Side-chain substitutions in a minibinder against a Jatrophihabitans protein

The target, a TIGR03085 family metal-binding protein from Jatrophihabitans: MPQFALTERRALAQTLRRVGPDAQTLCGEWTAAQLAAHLVLRERSVVEGIGRLPVAALQRRAERVVDELAARAAYPELVDTFERGPSWREVEGPVPVAWLWALPPVNELANLLEYLIHHEDVRRAQPEWRPRALPPDVQRTVWRRLRLVSRVTLRHVPVGLVLRWPGHGELATRRARTGGSRVTVTGDALELALVAFGRLPQAQVAWDGSDDDVAAVRSADISF

The starting binder, 81 residues long: GVVSSFLSLFLRFVVALDEFFESDNPDDDVFFDEDDDNVTVEITGNSPALEFFGSLSPRITRSFLRLLFGGDPYFFRRRRR

Predicted complex (target, then binder):
Amino acid sequence: MPQFALTERRALAQTLRRVGPDAQTLCGEWTAAQLAAHLVLRERSVVEGIGRLPVAALQRRAERVVDELAARAAYPELVDTFERGPSWREVEGPVPVAWLWALPPVNELANLLEYLIHHEDVRRAQPEWRPRALPPDVQRTVWRRLRLVSRVTLRHVPVGLVLRWPGHGELATRRARTGGSRVTVTGDALELALVAFGRLPQAQVAWDGSDDDVAAVRSADISF
Amino acid sequence: GVVSSFLSLFLRFVVALDEFFESDNPDDDVFFDEDDDNVTVEITGNSPALEFFGSLSPRITRSFLRLLFGGDPYFFRRRRR
């Protein structure tokens, strides 16, 4: 069974060690310390997990536990905890979030995009960052997931939209009305995933469409 | 209980996603469209994974996707807060 998420977890942990706790990320105002805390809590904390639901009080509570952990933890230990992954000893509360992550299909399915995107959130926030090459089988896996993920996250884009991975395919993410405007976004699968997850300025893609149509894509609400 | 049923449904969702993502069948497709407050899910094909997706409300589907792929307040922010 491919372990692409495990490989990316390890690579992300090494990058977090390299940049240090105060490094900026693309995740709003989060530093690397806050991002590391989120990654630890994602697999261990019910409070952090339910903050993903669209309820303001739950979101505020999740933000507090992330900020508190980031402030109190020794950063090297926090990164080590993330890299190690959850164990049953680390399960907190009556419904263990860690049990969900222990299931192989959940782990690989949920964590690969999470780790790939957040790894770029760290890397592309640093001065003079450069693109990295991903193995072709990782790129193909990302591309397959975009078939559903991009259609959900980009559903508010008000113009036709096609994601194109040269030599590999196209994905009609938004239908244009008859005679309507269309934008084509061209890049490899990781770059297209960055678009689908709202990292448009940092995605190395080509935009084909009118300036107005491209601006409409860039201003759309990108969310699940 | 309620927690047990939710976890069971979520795990079924994960299995269905995995089957869908691993399928090479070009006739199997899922398309989301949202016009104002209405979310529609268009399904092409009839595999067990697609049948399961069609049985879920769009609200449940989005909640599962948020839990699975990230919906934290900073993951999708395009503007600084």
């Amino acid at each position: 069974m491919p372990q692409f998420a495990l490989t990316e977890r390890r690579a992300l942990a090494q990058t977090l060690r390299r940049v240090g706790p105060d490094a900026q990320t693309l995740c709003g105002e989060w530093t690397a310390a806050q991002l590391a805390a989120h990654l630890v809590l994602r697999e261990r904390s019910v409070v952090e997990g339910i903050g993903r639901l669209p309820v303001a009080a739950l979101q505020r509570r999740a933000e507090r536990v992330v900020d508190e952990l980031a402030a109190r933890a020794a950063y090297p230990e926090l990164v080590d905890t993330f890299e190690r992954g959850p164990s049953w000893r680390e399960v907190e509360g009556p419904v263990p979030v860690a049990w969900l992550w222990a299931l192989p299909p959940v782990n690989e399915l949920a964590n690969l995009l999470e780790y790939l995107i957040h790894h770029e959130d760290v890397r592309r926030a640093q001065p003079e960052w450069r693109p990295r090459a991903l193995p072709p089988d990782v790129q193909r896996t990302v591309w397959r997931r975009l078939r559903l993920v991009s259609r959900v996250t980009l559903r508010h884009v008000p113009v036709g939209l096609v994601l194109r991975w040269p030599g590999h395919g196209e994905l009609a993410t938004r239908r244009a009305r008859t005679g309507g405007s269309r934008v084509t976004v061209t890049g490899d699968a990781l770059e297209l995933a960055l678009v689908a997850f709202g990292r448009l300025p940092q995605a190395q893609v080509a935009w084909d469409g009118s300036d107005d149509d491209v601006a409409a894509v860039r201003s759309a609400d990108i969310s699940f | 209980g309620v927690v047990s049923s939710f976890l069971s449904l979520f795990l079924r969702f994960v299995v269905a996603l995995d089957e869908f993502f691993e399928s090479d069948n070009p006739d199997d497709d899922v398309f989301f469209d949202e016009d104002d407050d209405n979310v529609t899910v268009e399904i092409t094909g009839n595999s067990p994974a697609l049948e399961f997706f069609g049985s879920l409300s769009p609200r449940i589907t989005r909640s599962f996707l948020r839990l699975l792929f990230g919906g934290d307040p900073y993951f999708f922010r395009r503007r600084r807060r």

The site is mostly helix and loop. It combines greasy target residues, including Val106, Leu109, Leu148 and Val152, with many arginines, among them Arg147, Arg151, Arg155 and Arg174. Every structure we discuss, and every effect on binding, is computed rather than measured. Each trial modifies the reference, meaning the best design so far.

We begin with Phe31Trp, in the binder's first strand, which comes out ahead in the prediction. Phenylalanine lies against the target's Arg151, Ala172, Arg174 and Arg175; tryptophan keeps these neighbours and also reaches Thr173. A broader ring plausibly suits the long arginine side chains, although a new salt bridge from binder Asp24 to target Arg147 may contribute. This design becomes the reference.

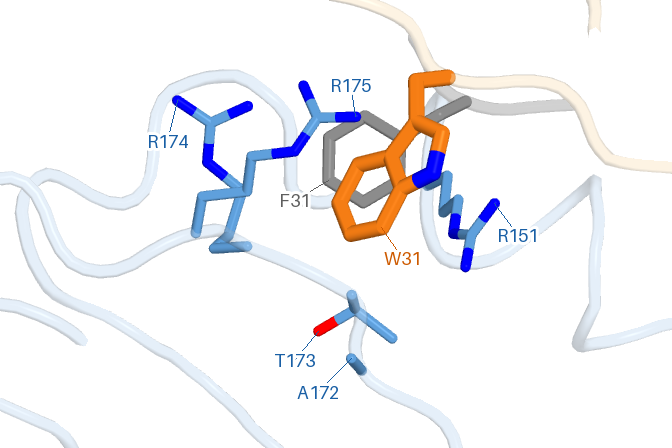
Phe31Trp beside target Arg151 and Ala172 to Arg175, with the old side chain gray, the new one orange and target residues blue. Only one of the repeated predictions is pictured each time, with dashes for its possible hydrogen bonds; the text counts only contacts that most of the models share.

Next door, Phe32Met ranks about the same. Methionine preserves the contact with the target's Val152, while a backbone hydrogen bond to Arg174 disappears. A flexible hydrophobic chain apparently serves about as well as the ring. The reference keeps Phe32.

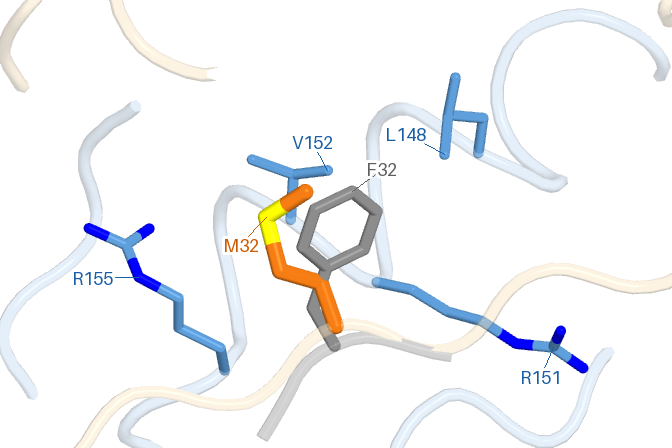
Phe32Met with target Leu148, Arg151, Val152 and Arg155.

Tyr74Pro/Phe76Trp, in the binder's late loop and fourth helix, is favored by the calculation. Tyr74 touches the target's Cys27, whereas proline meets Gln59. Phe76 only grazes target Phe224, but tryptophan settles against Cys27, Gly28 and Arg199. Proline may stiffen the loop while the larger ring finds a better seat, though we cannot divide the credit. Both are carried forward.

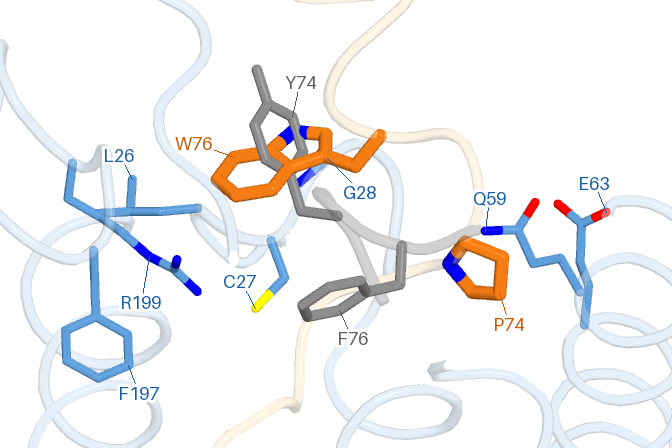
Tyr74Pro/Phe76Trp, with the old binder laid onto the new pose, near target Cys27, Gly28, Gln59 and Arg199.

With Asp28Tyr/Glu34Ile, the design ranks lower. Binder loop position 28 keeps its backbone hydrogen bond to the target's Arg147. In the strand, isoleucine still touches target Arg155 and His156 but cannot make glutamate's salt bridge to Arg155, and binder Asp33 loses its bridge to target Arg174. Removing acids from such a positive surface is a likely cost, though neither substitution is tested alone. We keep neither.

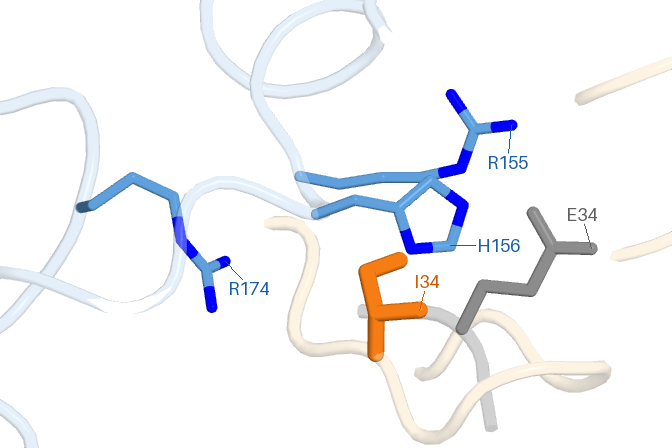
Glu34Ile beside target Arg155, His156 and Arg174.

Gly71Ala, in the loop after the binder's third helix, is less likely to bind, by the model. Glycine's backbone hydrogen-bonds to the target's His38 and His118. Alanine bonds instead to Glu114 and Arg199 and touches Ile117, His118 and Phe197. Meanwhile, binder Gly70 loses its bond to target Arg42, and binder Asp72 its salt bridge to target Arg199. Even a methyl group seems enough to displace this loop, so new contacts need not mean progress. Glycine stays.

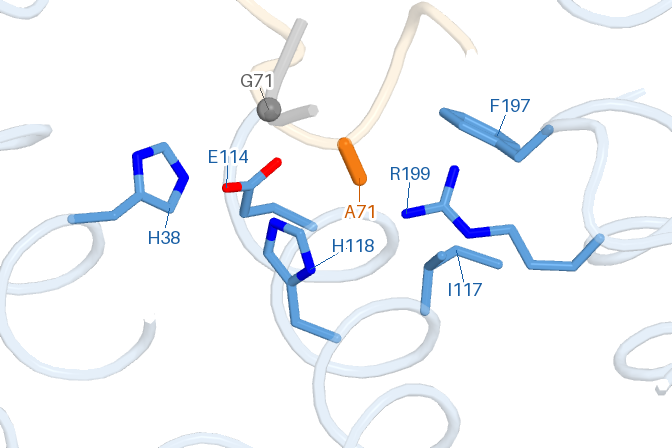
Gly71Ala among target His38, Glu114, Ile117, His118, Phe197 and Arg199.

Asn25Asp, in the loop after the binder's first helix, leaves the ranking essentially unchanged. Asparagine makes a backbone hydrogen bond to the target's Arg147, while aspartate hardly reaches that residue. An acid near an arginine does not automatically make a salt bridge. The reference stands.

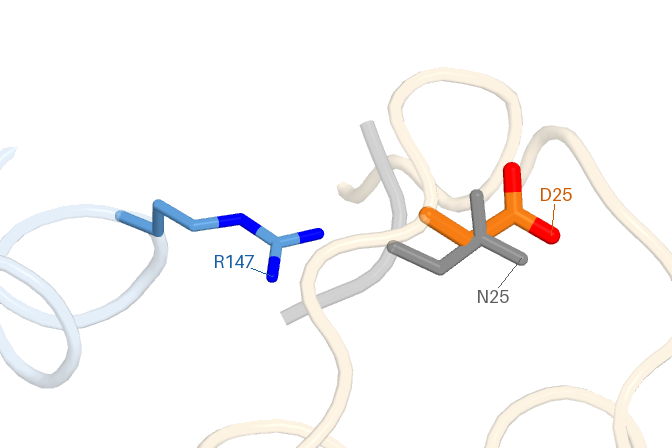
Asn25Asp near target Arg147.

Leu17Phe, in the binder's first helix, comes out far behind in the prediction. Both side chains touch the target's Leu109 and Leu148, so those contacts alone do not explain it. Elsewhere, binder Phe20 leaves target Leu148, and binder Asn25 and Gly70 lose their backbone bonds to the target. Perhaps the rigid ring is too bulky and shifts the binder. We retain leucine.

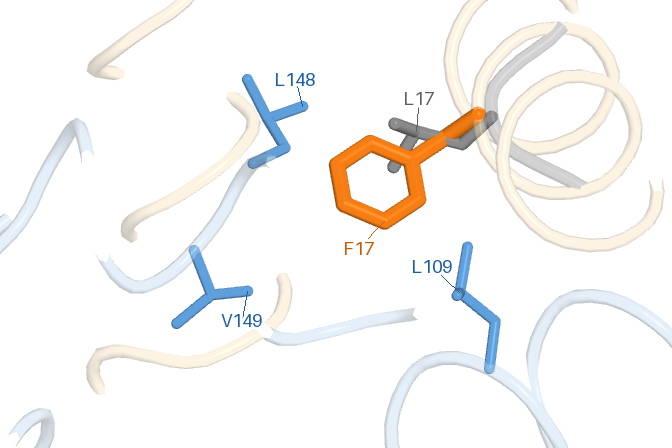
Leu17Phe with target Leu109, Leu148 and Val149.

In the binder's third helix, Leu67Ile ranks level with the reference. The backbone hydrogen bond to the target's Arg52 survives, while the contact with Leu53 goes, suggesting that this contact matters little. Leu67 remains.

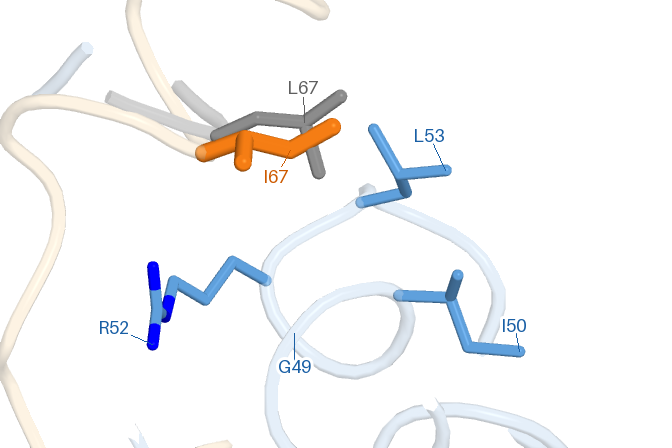
Leu67Ile beside target Gly49, Ile50, Arg52 and Leu53.

The calculation is indifferent to Ser4Gly, near the start of the binder's first helix. Neither residue touches the target consistently, which probably explains the result. The substitution is not kept.

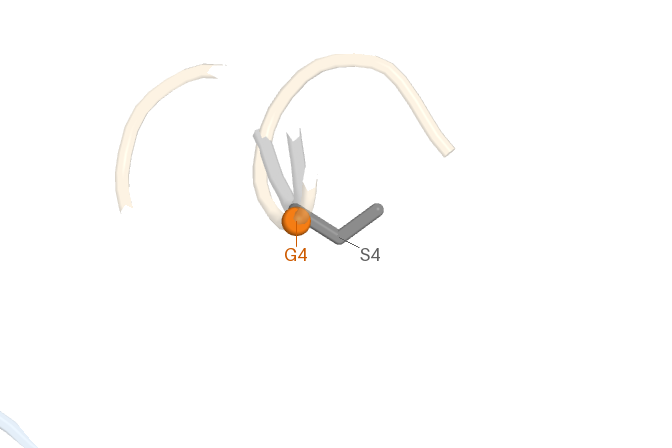
Ser4Gly, with no target residue close enough to be drawn.

Leu68Phe, in the binder's third helix, ranks neither better nor worse. The ring keeps leucine's backbone bond to the target's Arg42 and its contact with Ala110, and adds Leu109, while binder Val14 loses target Val106. There seems to be room for a ring here, but no net gain. We stay with leucine.

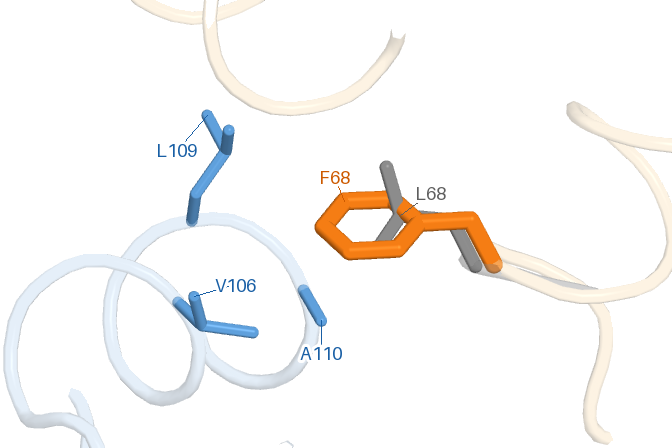
Leu68Phe with target Val106, Leu109 and Ala110.

Leu17Val/Asp28Ser comes out about even in the prediction. Valine still reaches the target's Leu109 and Leu148, whereas serine gives up aspartate's backbone bond to Arg147 and finds no lasting partner. Unless the effects cancel, position 17 tolerates shrinking better than growing, and Asp28 is dispensable. The reference is unchanged.

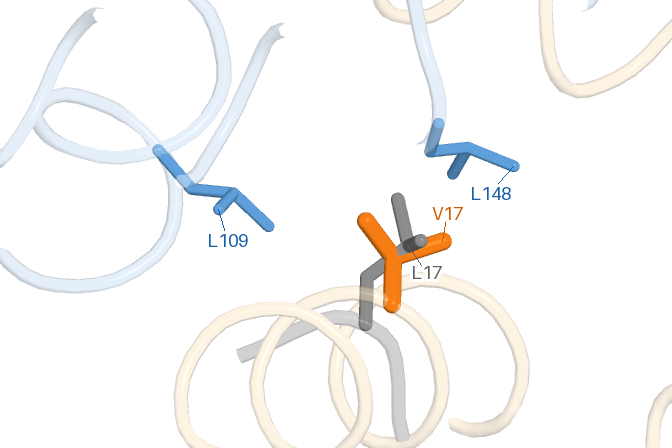
Leu17Val beside target Leu109 and Leu148.

Val14Ile, in the binder's first helix, makes no real difference to the ranking. Valine touches the target's Val106 and Leu109; isoleucine, though larger, touches only Val106. The extra carbon seems to buy nothing, and valine stays.

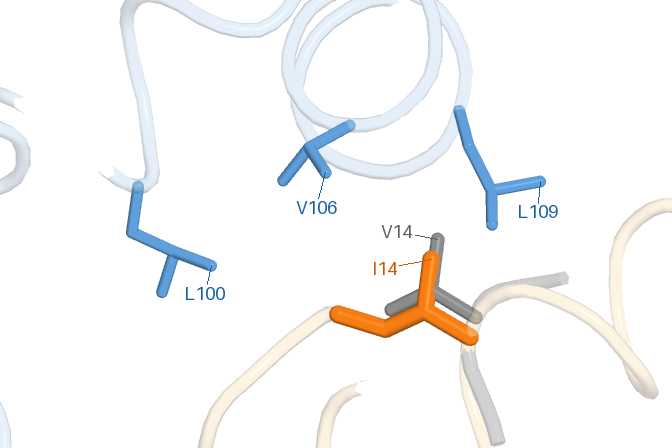
Val14Ile near target Leu100, Val106 and Leu109.

Further along that helix, Phe21Ile is about as likely to bind, by the model. Isoleucine holds on to the target's Arg144 and Arg145 but loses the ring's contacts with Leu109 and Leu148. Binder Phe69 picks up target Leu109 and Leu113, which may compensate. We keep Phe21.

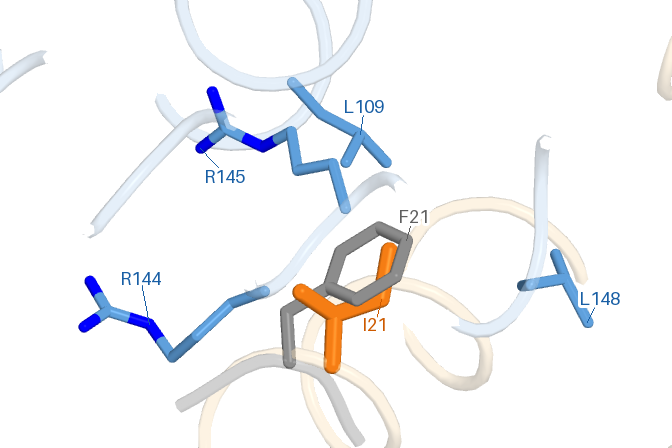
Phe21Ile with target Leu109, Arg144, Arg145 and Leu148.

Arg66Val/Trp76Leu also ranks alongside the reference. In the binder's third helix, Arg66 touches the target's Pro54 and hydrogen-bonds to the backbone of Phe224, but sits near the like charge of Arg155. Valine sheds both the bond and the repulsion, resting against target Arg52, Leu53 and Phe224. Leu76 merely brushes target Gly28, losing tryptophan's contacts with Cys27 and Arg199. Gains and losses may offset each other, or both may be small. Neither substitution is adopted.

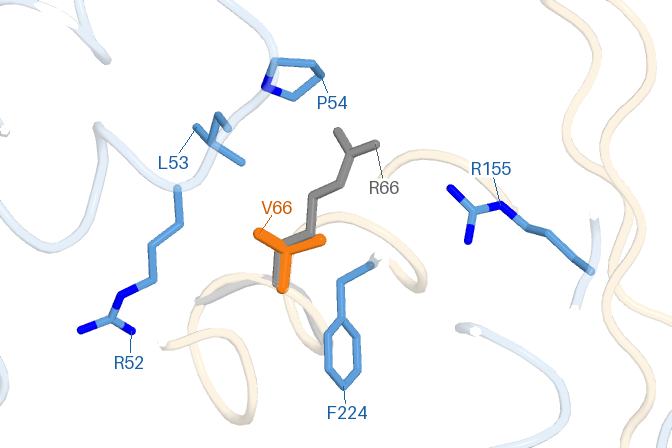
Arg66Val among target Arg52, Leu53, Pro54, Arg155 and Phe224.

Arg62Leu, in the binder's third helix, ranks higher. Arginine places a positive charge near the target's Arg155. Leucine removes that charge and lies against the same residue, which binder Phe32 now touches too. The likely explanation is that repulsion gives way to nonpolar contact along the arginine's side chain. This becomes the reference.

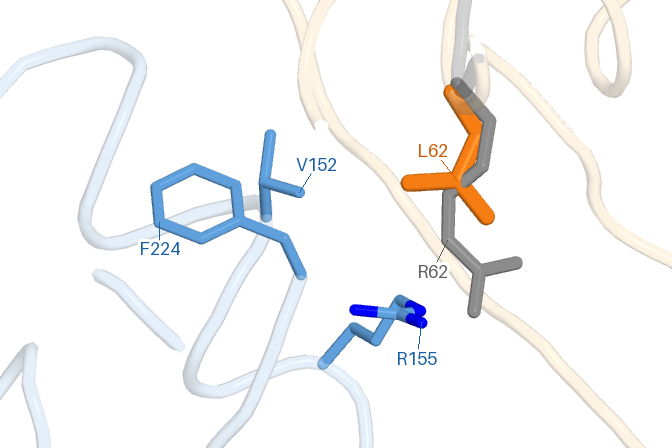
Arg62Leu beside target Val152, Arg155 and Phe224.

The best design overall therefore carries Phe31Trp/Arg62Leu/Tyr74Pro/Phe76Trp. It ranks far better than the start, and its interface is predicted with confidence.

Its sequence: GVVSSFLSLFLRFVVALDEFFESDNPDDDVWFDEDDDNVTVEITGNSPALEFFGSLSPRITLSFLRLLFGGDPPFWRRRRR

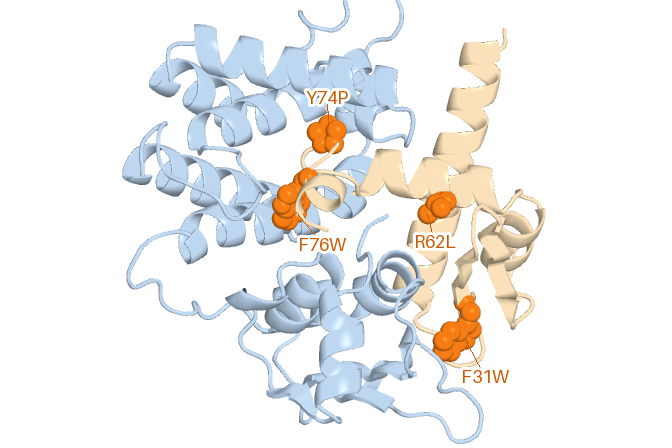
The whole final complex, with the target pale blue, the binder pale orange and side chains that differ from the start as orange spheres.

So what does this target want? Along its arginine-rich surface, the predictions favor a broad aromatic at binder position 31 and a neutral, hydrophobic leucine at 62. Binder acids at 24, 29, 33, 34 and 42 form salt bridges to target arginines and look worth preserving, although only Glu34 is tested, and then within a pair.

Against the target's greasy patch, the predictions favor a modest aliphatic side chain at binder position 17, while 14, 21, 32 and 68 each accept the alternative hydrophobic residue tried. In the late loop they favor glycine at 71, followed by proline at 74 and tryptophan at 76 as a combination. They argue against a ring at 17, even a methyl at 71, a positive charge at 62, and replacing the acids at 28 and 34 together with uncharged, bulkier residues.